A helical minibinder on the surface of PilT

The binder covered a patch of the cyanobacterial twitching motility protein PilT where two stretches of helix and loop lay side by side. One was rich in leucine, while the other presented glutamate, arginine and proline. The 68-residue binder met this surface mainly through its first two helices.

Target sequence: MRIDEALVGVSRLFLDTAPVIYQVERIPHFMDVIDPIFDRLDRDITSVISPVTLAECLGAAIRLNLVTLEQTYLNLLDRKDVIFVETTLAIARETARIRFKYNFLQLADALQVATALQSGCEAFLTNNAQLKQVKELRMLVVKEMQV

Starting binder sequence: MDSRKAVAAFIEEYKEKIFPSGNIDAIEYAITYMKNYLASNNLLTEADKERVREFIAEAEKALARARQ

This is the structural model for those sequences.
């Protein structure tokens, strides 16, 4: 799927953990796709991340006590094109609903989906192809996209 | 995002804290991280790329020392 087609009509894009790691840590295999997408966030797309996104992204920085890497991830919260959405009662309730409908989802994945839905995201950027089964969102799988 | 600021800060933290510690896992992480950064970032100047290559060489020496 071409990036410009995938992003038609998208004003809010939910960011799962893997795409954020790819961007921050510059994982070469994915950057031909990740760079153009994140360039759109600088221009005309607001992205949404959750406490799950952040907690999973910080793993290496915390384990290895790398203050600069941790600060790099935290600086995402200062960007005007990024919204950090805390887990509310409404999101927790939606998480339970999503898990009931898609009982194969891990709790963290259901929290991500629920956050995206409750935040009004049109699309969901991930590298977990199993999430394509969730029909409520336009699932954009990084490894299936091209320029 | 300013890739040059991120690279400089990362290098400084490593030279001041991580290389002296001999933490093999952290040094291995840095080598992978900087190789990825060098390979995947089209905004780096040649001077930035040379700075990263010098850091990788330093990190490989620190790794060899830590493994003795």
């Amino acid at each position: 799927m071409r990036i410009d087609e995938a992003l038609v009509g998208v004003s809010r894009l939910f960011l799962d953990t893997a795409p954020v790691i790819y961007q921050v840590e510059r994982i070469p295999h994915f950057m031909d796709v990740i760079d153009p997408i994140f360039d759109r966030l600088d221009r005309d797309i607001t992205s949404v991340i959750s406490p799950v996104t952040l907690a999973e992204c910080l793993g290496a920085a915390i384990r290895l006590n790398l203050v600069t890497l941790e600060q790099t991830y935290l600086n995402l919260l200062d960007r005007k094109d990024v919204i950090f959405v805390e887990t509310t009662l409404a999101i927790a309730r939606e998480t339970a609903r999503i898990r009931f409908k898609y009982n194969f989802l891990q709790l963290a994945d259901a929290l991500q989906v629920a956050t995206a839905l409750q935040s009004g995201c049109e699309a969901f950027l991930t590298n977990n192809a199993q999430l394509k089964q969730v029909k409520e969102l336009r699932m954009l799988v990084v490894k299936e996209m091209q320029v | 995002m300013d890739s040059r600021k991120a690279v400089a800060a990362f290098i400084e933290e490593y030279k001041e804290k991580i290389f002296p510690s001999g933490n093999i896992d952290a040094i291995e992480y840095a080598i992978t991280y900087m190789k990825n950064y060098l390979a995947s970032n089209n905004l780096l100047t040649e001077a930035d790329k040379e700075r990263v290559r010098e850091f990788i060489a330093e990190a490989e020496k620190a790794l060899a020392r830590a493994r003795q």

All structures were computed, and every outcome came from comparing predicted interfaces, not from measurement. Each variant was made from the incumbent, the best design up to that point, and mutations always refer to the binder.

1. E13D+Y29G altered both helices. Binder Glu13 had rested against target Leu66 and Val67, hydrogen bonding to the backbone of Val67 and Thr68 and to the Thr68 side chain. Binder Tyr29 had hydrogen bonded to target Glu25 and covered Ala60, Leu64, Leu66 and Leu69. The pair was predicted to diminish binding and was dropped. No reliable pose emerged. Aspartate's shorter reach or the loss of the ring could each have been responsible.

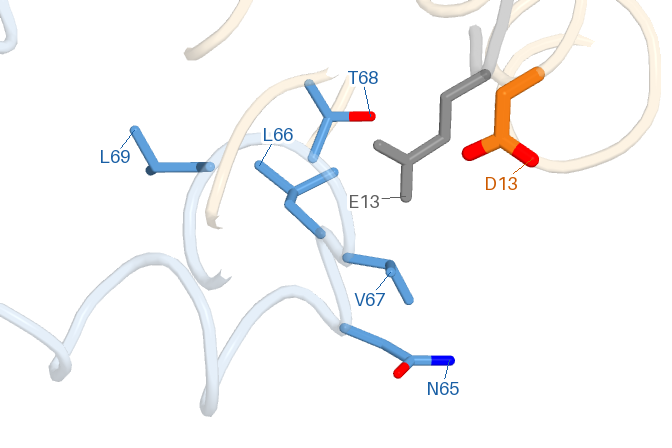
E13D laid onto the earlier pose near target Leu66, Val67 and Thr68, with the old side chain gray, the new one orange and target residues blue. Here and below, any dashes link polar atoms that lie close in one sampled model; the text counts only contacts that most of the models share.

2. N42R replaced a binder loop asparagine that had no lasting contact with the target. The mutation was predicted to boost binding, and the variant became the incumbent. The arginine formed salt bridges with target Asp35 and Asp39, which apparently outweighed the nearby positive charge of target Arg26.

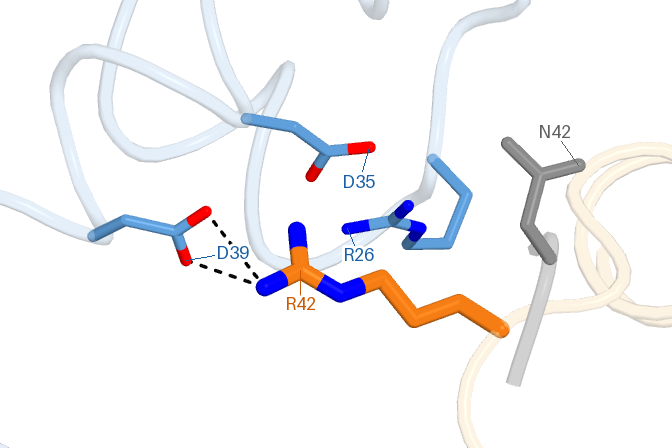
N42R with target Arg26, Asp35 and Asp39.

3. A9V enlarged a first-helix alanine that only grazed target Thr68. Predicted binding diminished sharply, and alanine stayed. The complex could not be modelled with confidence. Valine branches at its beta carbon, which suits helices poorly, so it may have unsettled this one.

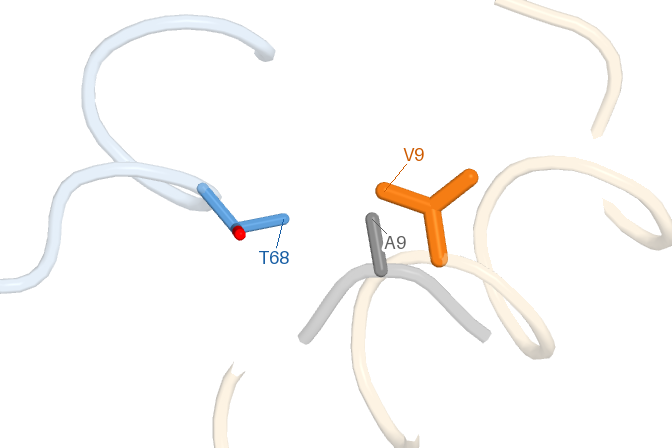
A9V beside target Thr68.

4. D25W put a large ring in place of a second-helix aspartate that had brushed target Leu64. It was predicted to diminish binding greatly and was discarded. No dependable pose was available, but tryptophan may have been too bulky for this edge of the interface.

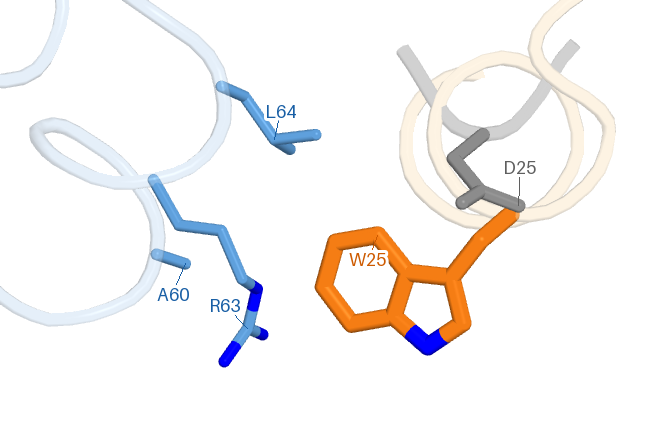
D25W with target Ala60, Arg63 and Leu64.

5. Y33R+R42H replaced the second-helix tyrosine lying against target Glu25 and the arginine paired with target Asp35 and Asp39. Predicted binding was essentially unchanged, so the incumbent stood. Binder Arg33 only skimmed target Val24, Glu25 and Leu69, binder His42 made no steady contact, and binder Ala39 newly met target Pro28. Removing the tyrosine may have offset the lost salt bridges.

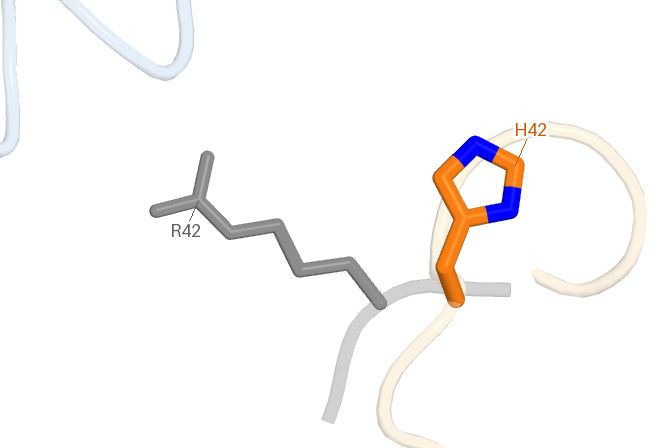
R42H, with the old binder laid onto the new pose and no target residue near enough to draw.

6. A9L again changed the alanine at the fringe of target Thr68. The variant was predicted to leave binding much as it was and was not adopted. Leucine made the same marginal contact. Since it is larger than valine but has no beta branch, valine's problem was probably shape more than size.

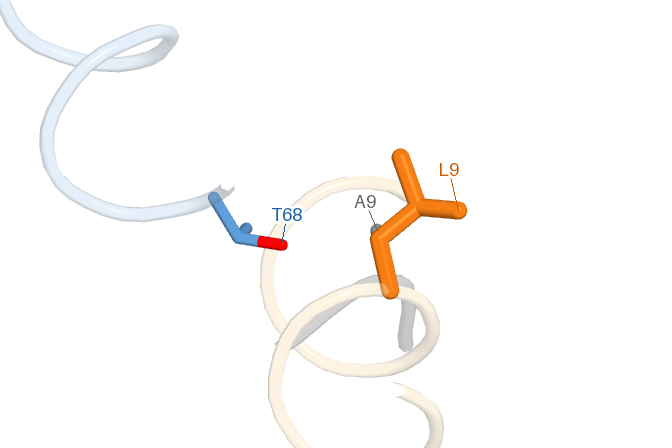
A9L beside target Thr68.

7. D25E+S40E lengthened the aspartate near target Leu64 and replaced a loop serine resting on target Arg26. Together they were predicted to diminish binding severely, and neither was kept. The binder could not be placed reliably. Glutamate may have crowded the serine's site, although the two effects could not be separated.

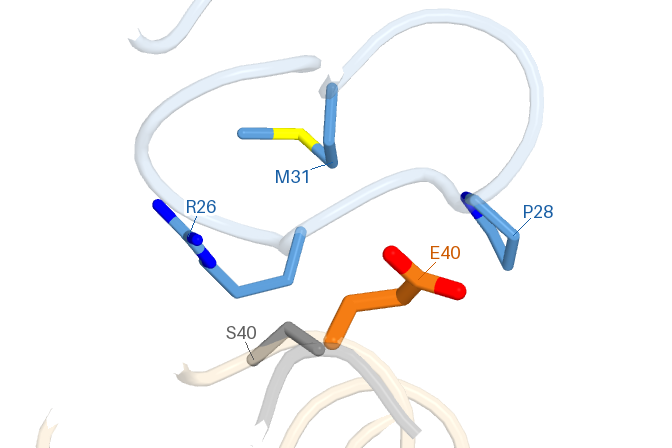
S40E with target Arg26, Pro28 and Met31.

8. E13Y exchanged the glutamate that hydrogen bonded to target Val67 and Thr68. Modelled binding diminished steeply, and the incumbent remained. No convincing pose resulted. A carboxylate can accept several hydrogen bonds from neighboring backbone amides and a hydroxyl, an arrangement that tyrosine probably could not reproduce.

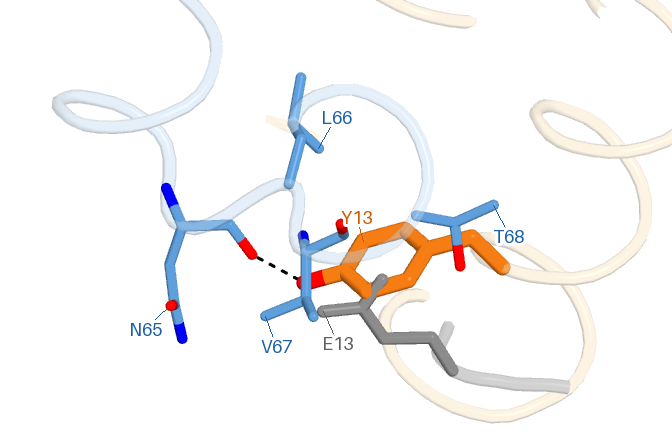
E13Y with target Asn65, Leu66, Val67 and Thr68.

9. Y33L substituted a smaller, aliphatic side chain for the tyrosine against target Glu25. It was predicted to boost binding greatly and was carried forward. Leucine kept that contact, while binder Phe10 gained target Thr68 and Leu69, and binder Asn36 hydrogen bonded to the backbone of target Glu25. Binder Ser40 no longer leaned on target Arg26. The smaller residue probably let both helices settle more snugly.

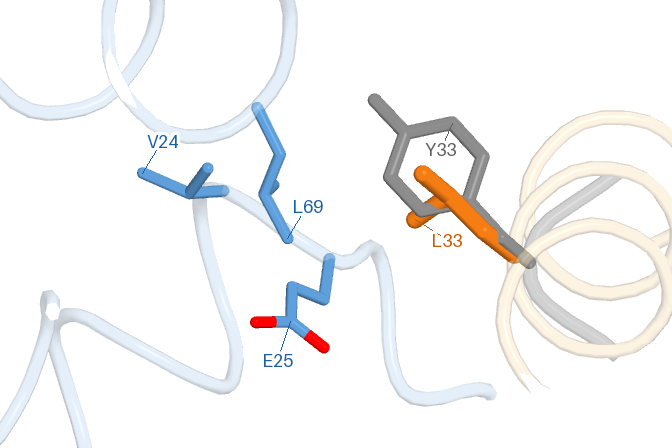
Y33L with target Val24, Glu25 and Leu69.

10. I18M+N36E changed a first-helix isoleucine touching target Leu66 and a second-helix asparagine that lay against target Arg26 and Pro28 and bonded to the Glu25 backbone. The pair was predicted to diminish binding heavily and was set aside. There was no trustworthy pose. Glutamate cannot donate a hydrogen bond as asparagine does, but the more flexible methionine may also have contributed.

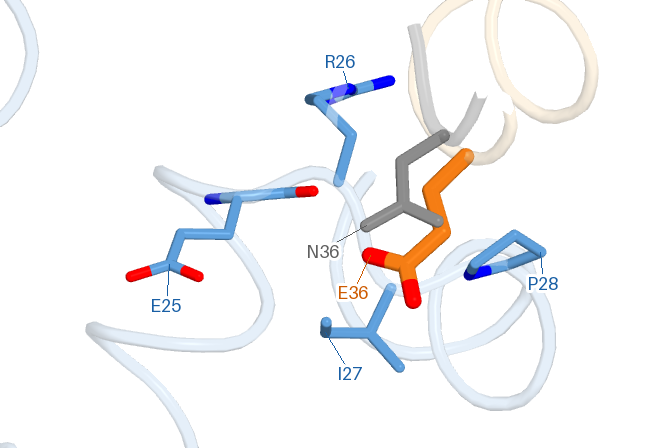
N36E laid onto the earlier pose, with target Glu25, Arg26, Ile27 and Pro28.

11. A9D+Y37Q replaced the alanine near target Thr68 and a second-helix tyrosine that contacted target Arg26 and hydrogen bonded to the Val24 backbone. A boost in binding was predicted, and both mutations entered the incumbent. Binder Asp9 remained peripheral. Binder Gln37 stayed against target Arg26 and bonded to the Glu25 backbone, while binder Phe10 lost target Leu69. An amide plausibly suited this exposed backbone, but the contacts did not clearly explain the gain.

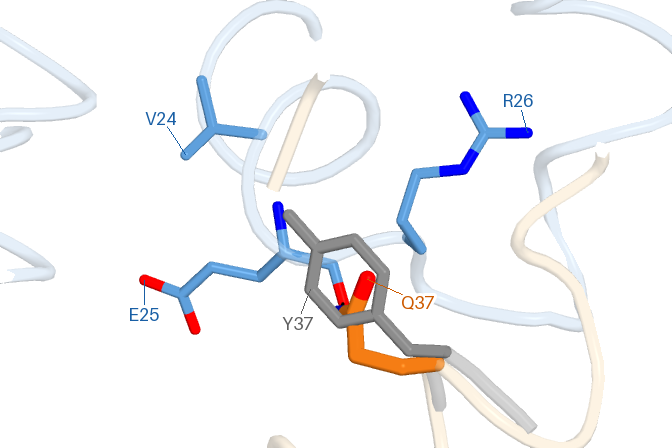
Y37Q with target Val24, Glu25 and Arg26.

12. Y29W enlarged the ring that hydrogen bonded to target Glu25 and covered Ala60, Leu64 and Leu66. Computed binding diminished greatly, so tyrosine was retained. Tryptophan added target Leu69 but lost the hydrogen bond, and binder Asn36 parted from target Arg26 and the Glu25 backbone. Extra nonpolar surface apparently could not replace the fit and hydroxyl of tyrosine.

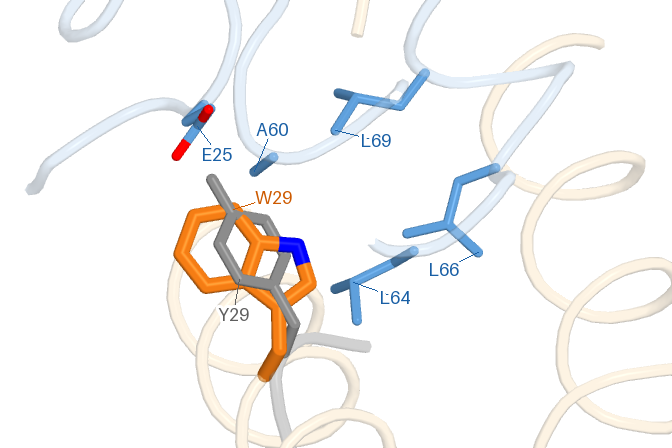
Y29W with target Glu25, Ala60, Leu64, Leu66 and Leu69.

13. D2M removed a charge near the binder's amino terminus, where aspartate had lightly touched target Thr72. The variant was predicted to boost binding strongly and became the incumbent. Binder Met2 only grazed target Val24, Thr68 and Thr72, but binder Met1 now hydrogen bonded through its backbone to target Gln23 and lay against Arg26. Binder Asn36 and Gln37 gave up some contacts. The benefit seemed indirect, arising from a repositioned terminus.

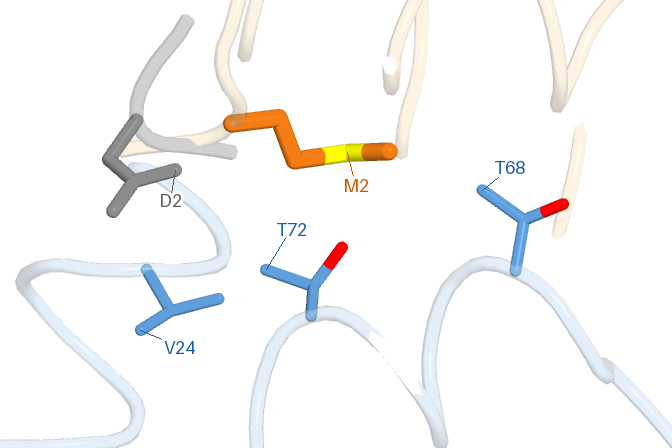
D2M with target Val24, Thr68 and Thr72.

14. E13F placed a nonpolar ring where glutamate had met target Leu66 and bonded to Val67 and Thr68. It was predicted to diminish binding sharply and was rejected. Phenylalanine scarcely reached target Asn65. Binder Lys17 lost its bond to that residue's backbone, binder Ile18 left target Leu66, and binder Met1 lost a bond to target Gln23. The glutamate had probably held its neighbors in register.

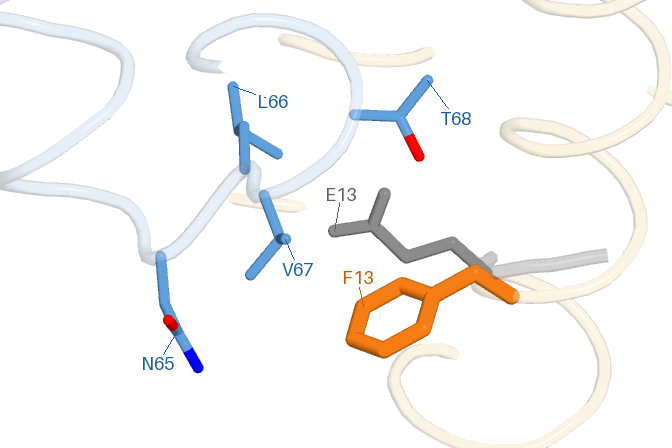
E13F with target Asn65, Leu66, Val67 and Thr68.

15. D9I+Q37I replaced the aspartate bordering target Thr68 and the glutamine that by then bonded to the backbone of target Val24. Predicted binding was greatly diminished, and the incumbent held. Binder Ile9 and Met2 pressed against target Thr68 and Thr72, respectively, but binder Ile37 merely brushed target Arg26, and binder Met1 lost its bond to the backbone of target Gln23. Lost hydrogen bonds, beta branching within helices, or both may have outweighed the added packing.

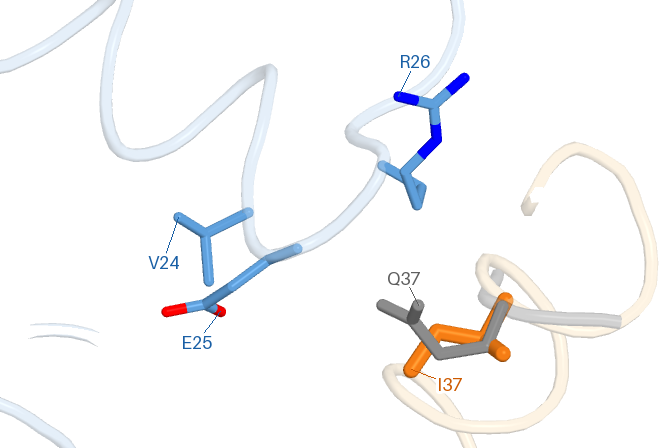
Q37I with target Val24, Glu25 and Arg26.

16. A26P+R42Y changed a second-helix alanine seated on target Leu64 and the arginine bridging target Asp35 and Asp39. The combination was predicted to diminish binding severely and was not retained. Its pose was uncertain. Proline probably distorted the helix, and tyrosine could form no salt bridges, but neither mutation was tested alone.

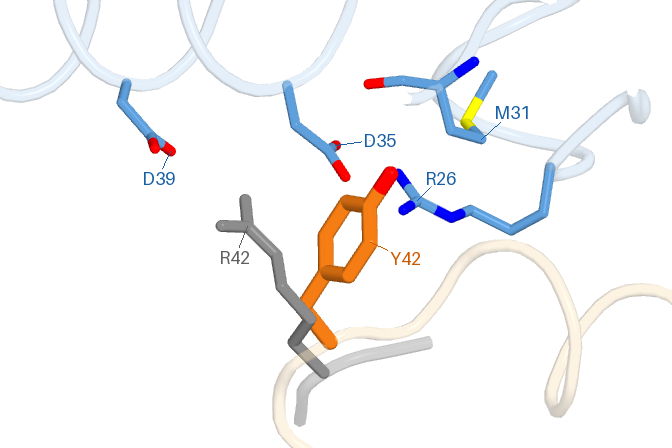
R42Y laid onto the earlier pose, with target Arg26, Met31, Asp35 and Asp39.

The best design was variant 13, carrying D2M+A9D+Y33L+Y37Q+N42R. Its interface was modelled with confidence, and it was predicted to bind far better than the start.

Final binder sequence: MMSRKAVADFIEEYKEKIFPSGNIDAIEYAITLMKNQLASNRLLTEADKERVREFIAEAEKALARARQ

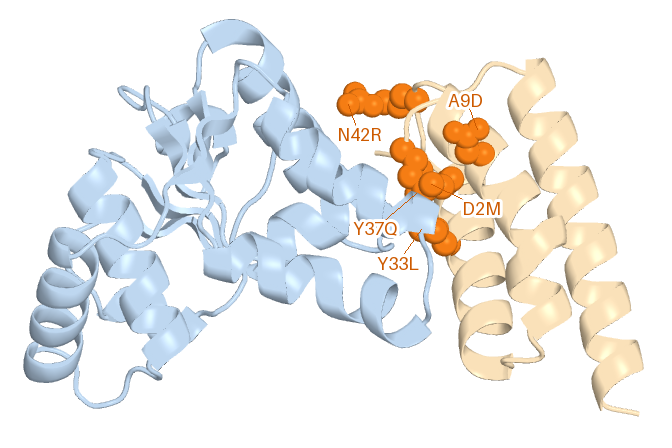
The final complex, with the target pale blue, the binder pale orange and side chains that differ from the start as orange spheres.

The predictions favored a binder anchored by Glu13, bonded to target Val67 and Thr68, and by its Tyr29, which joined the target's leucine patch to Glu25. Binder Phe10, Lys17, Ile18, Ala26, Asn36 and Ser40 supplied supporting contacts. Around this core, the preferred binder residues were leucine at 33, arginine at 42 facing the target's aspartates, and methionine at 2, with Asp9 and Gln37 favored as a pair. The predictions argued against aromatic rings at binder position 13, tryptophan at 25 or 29, and beta branching at 9. Shortening binder Glu13, removing the ring at 29, and introducing proline at 26, isoleucine at 37 or glutamate at 36 or 40 also looked unfavorable, though only on the evidence of paired mutations.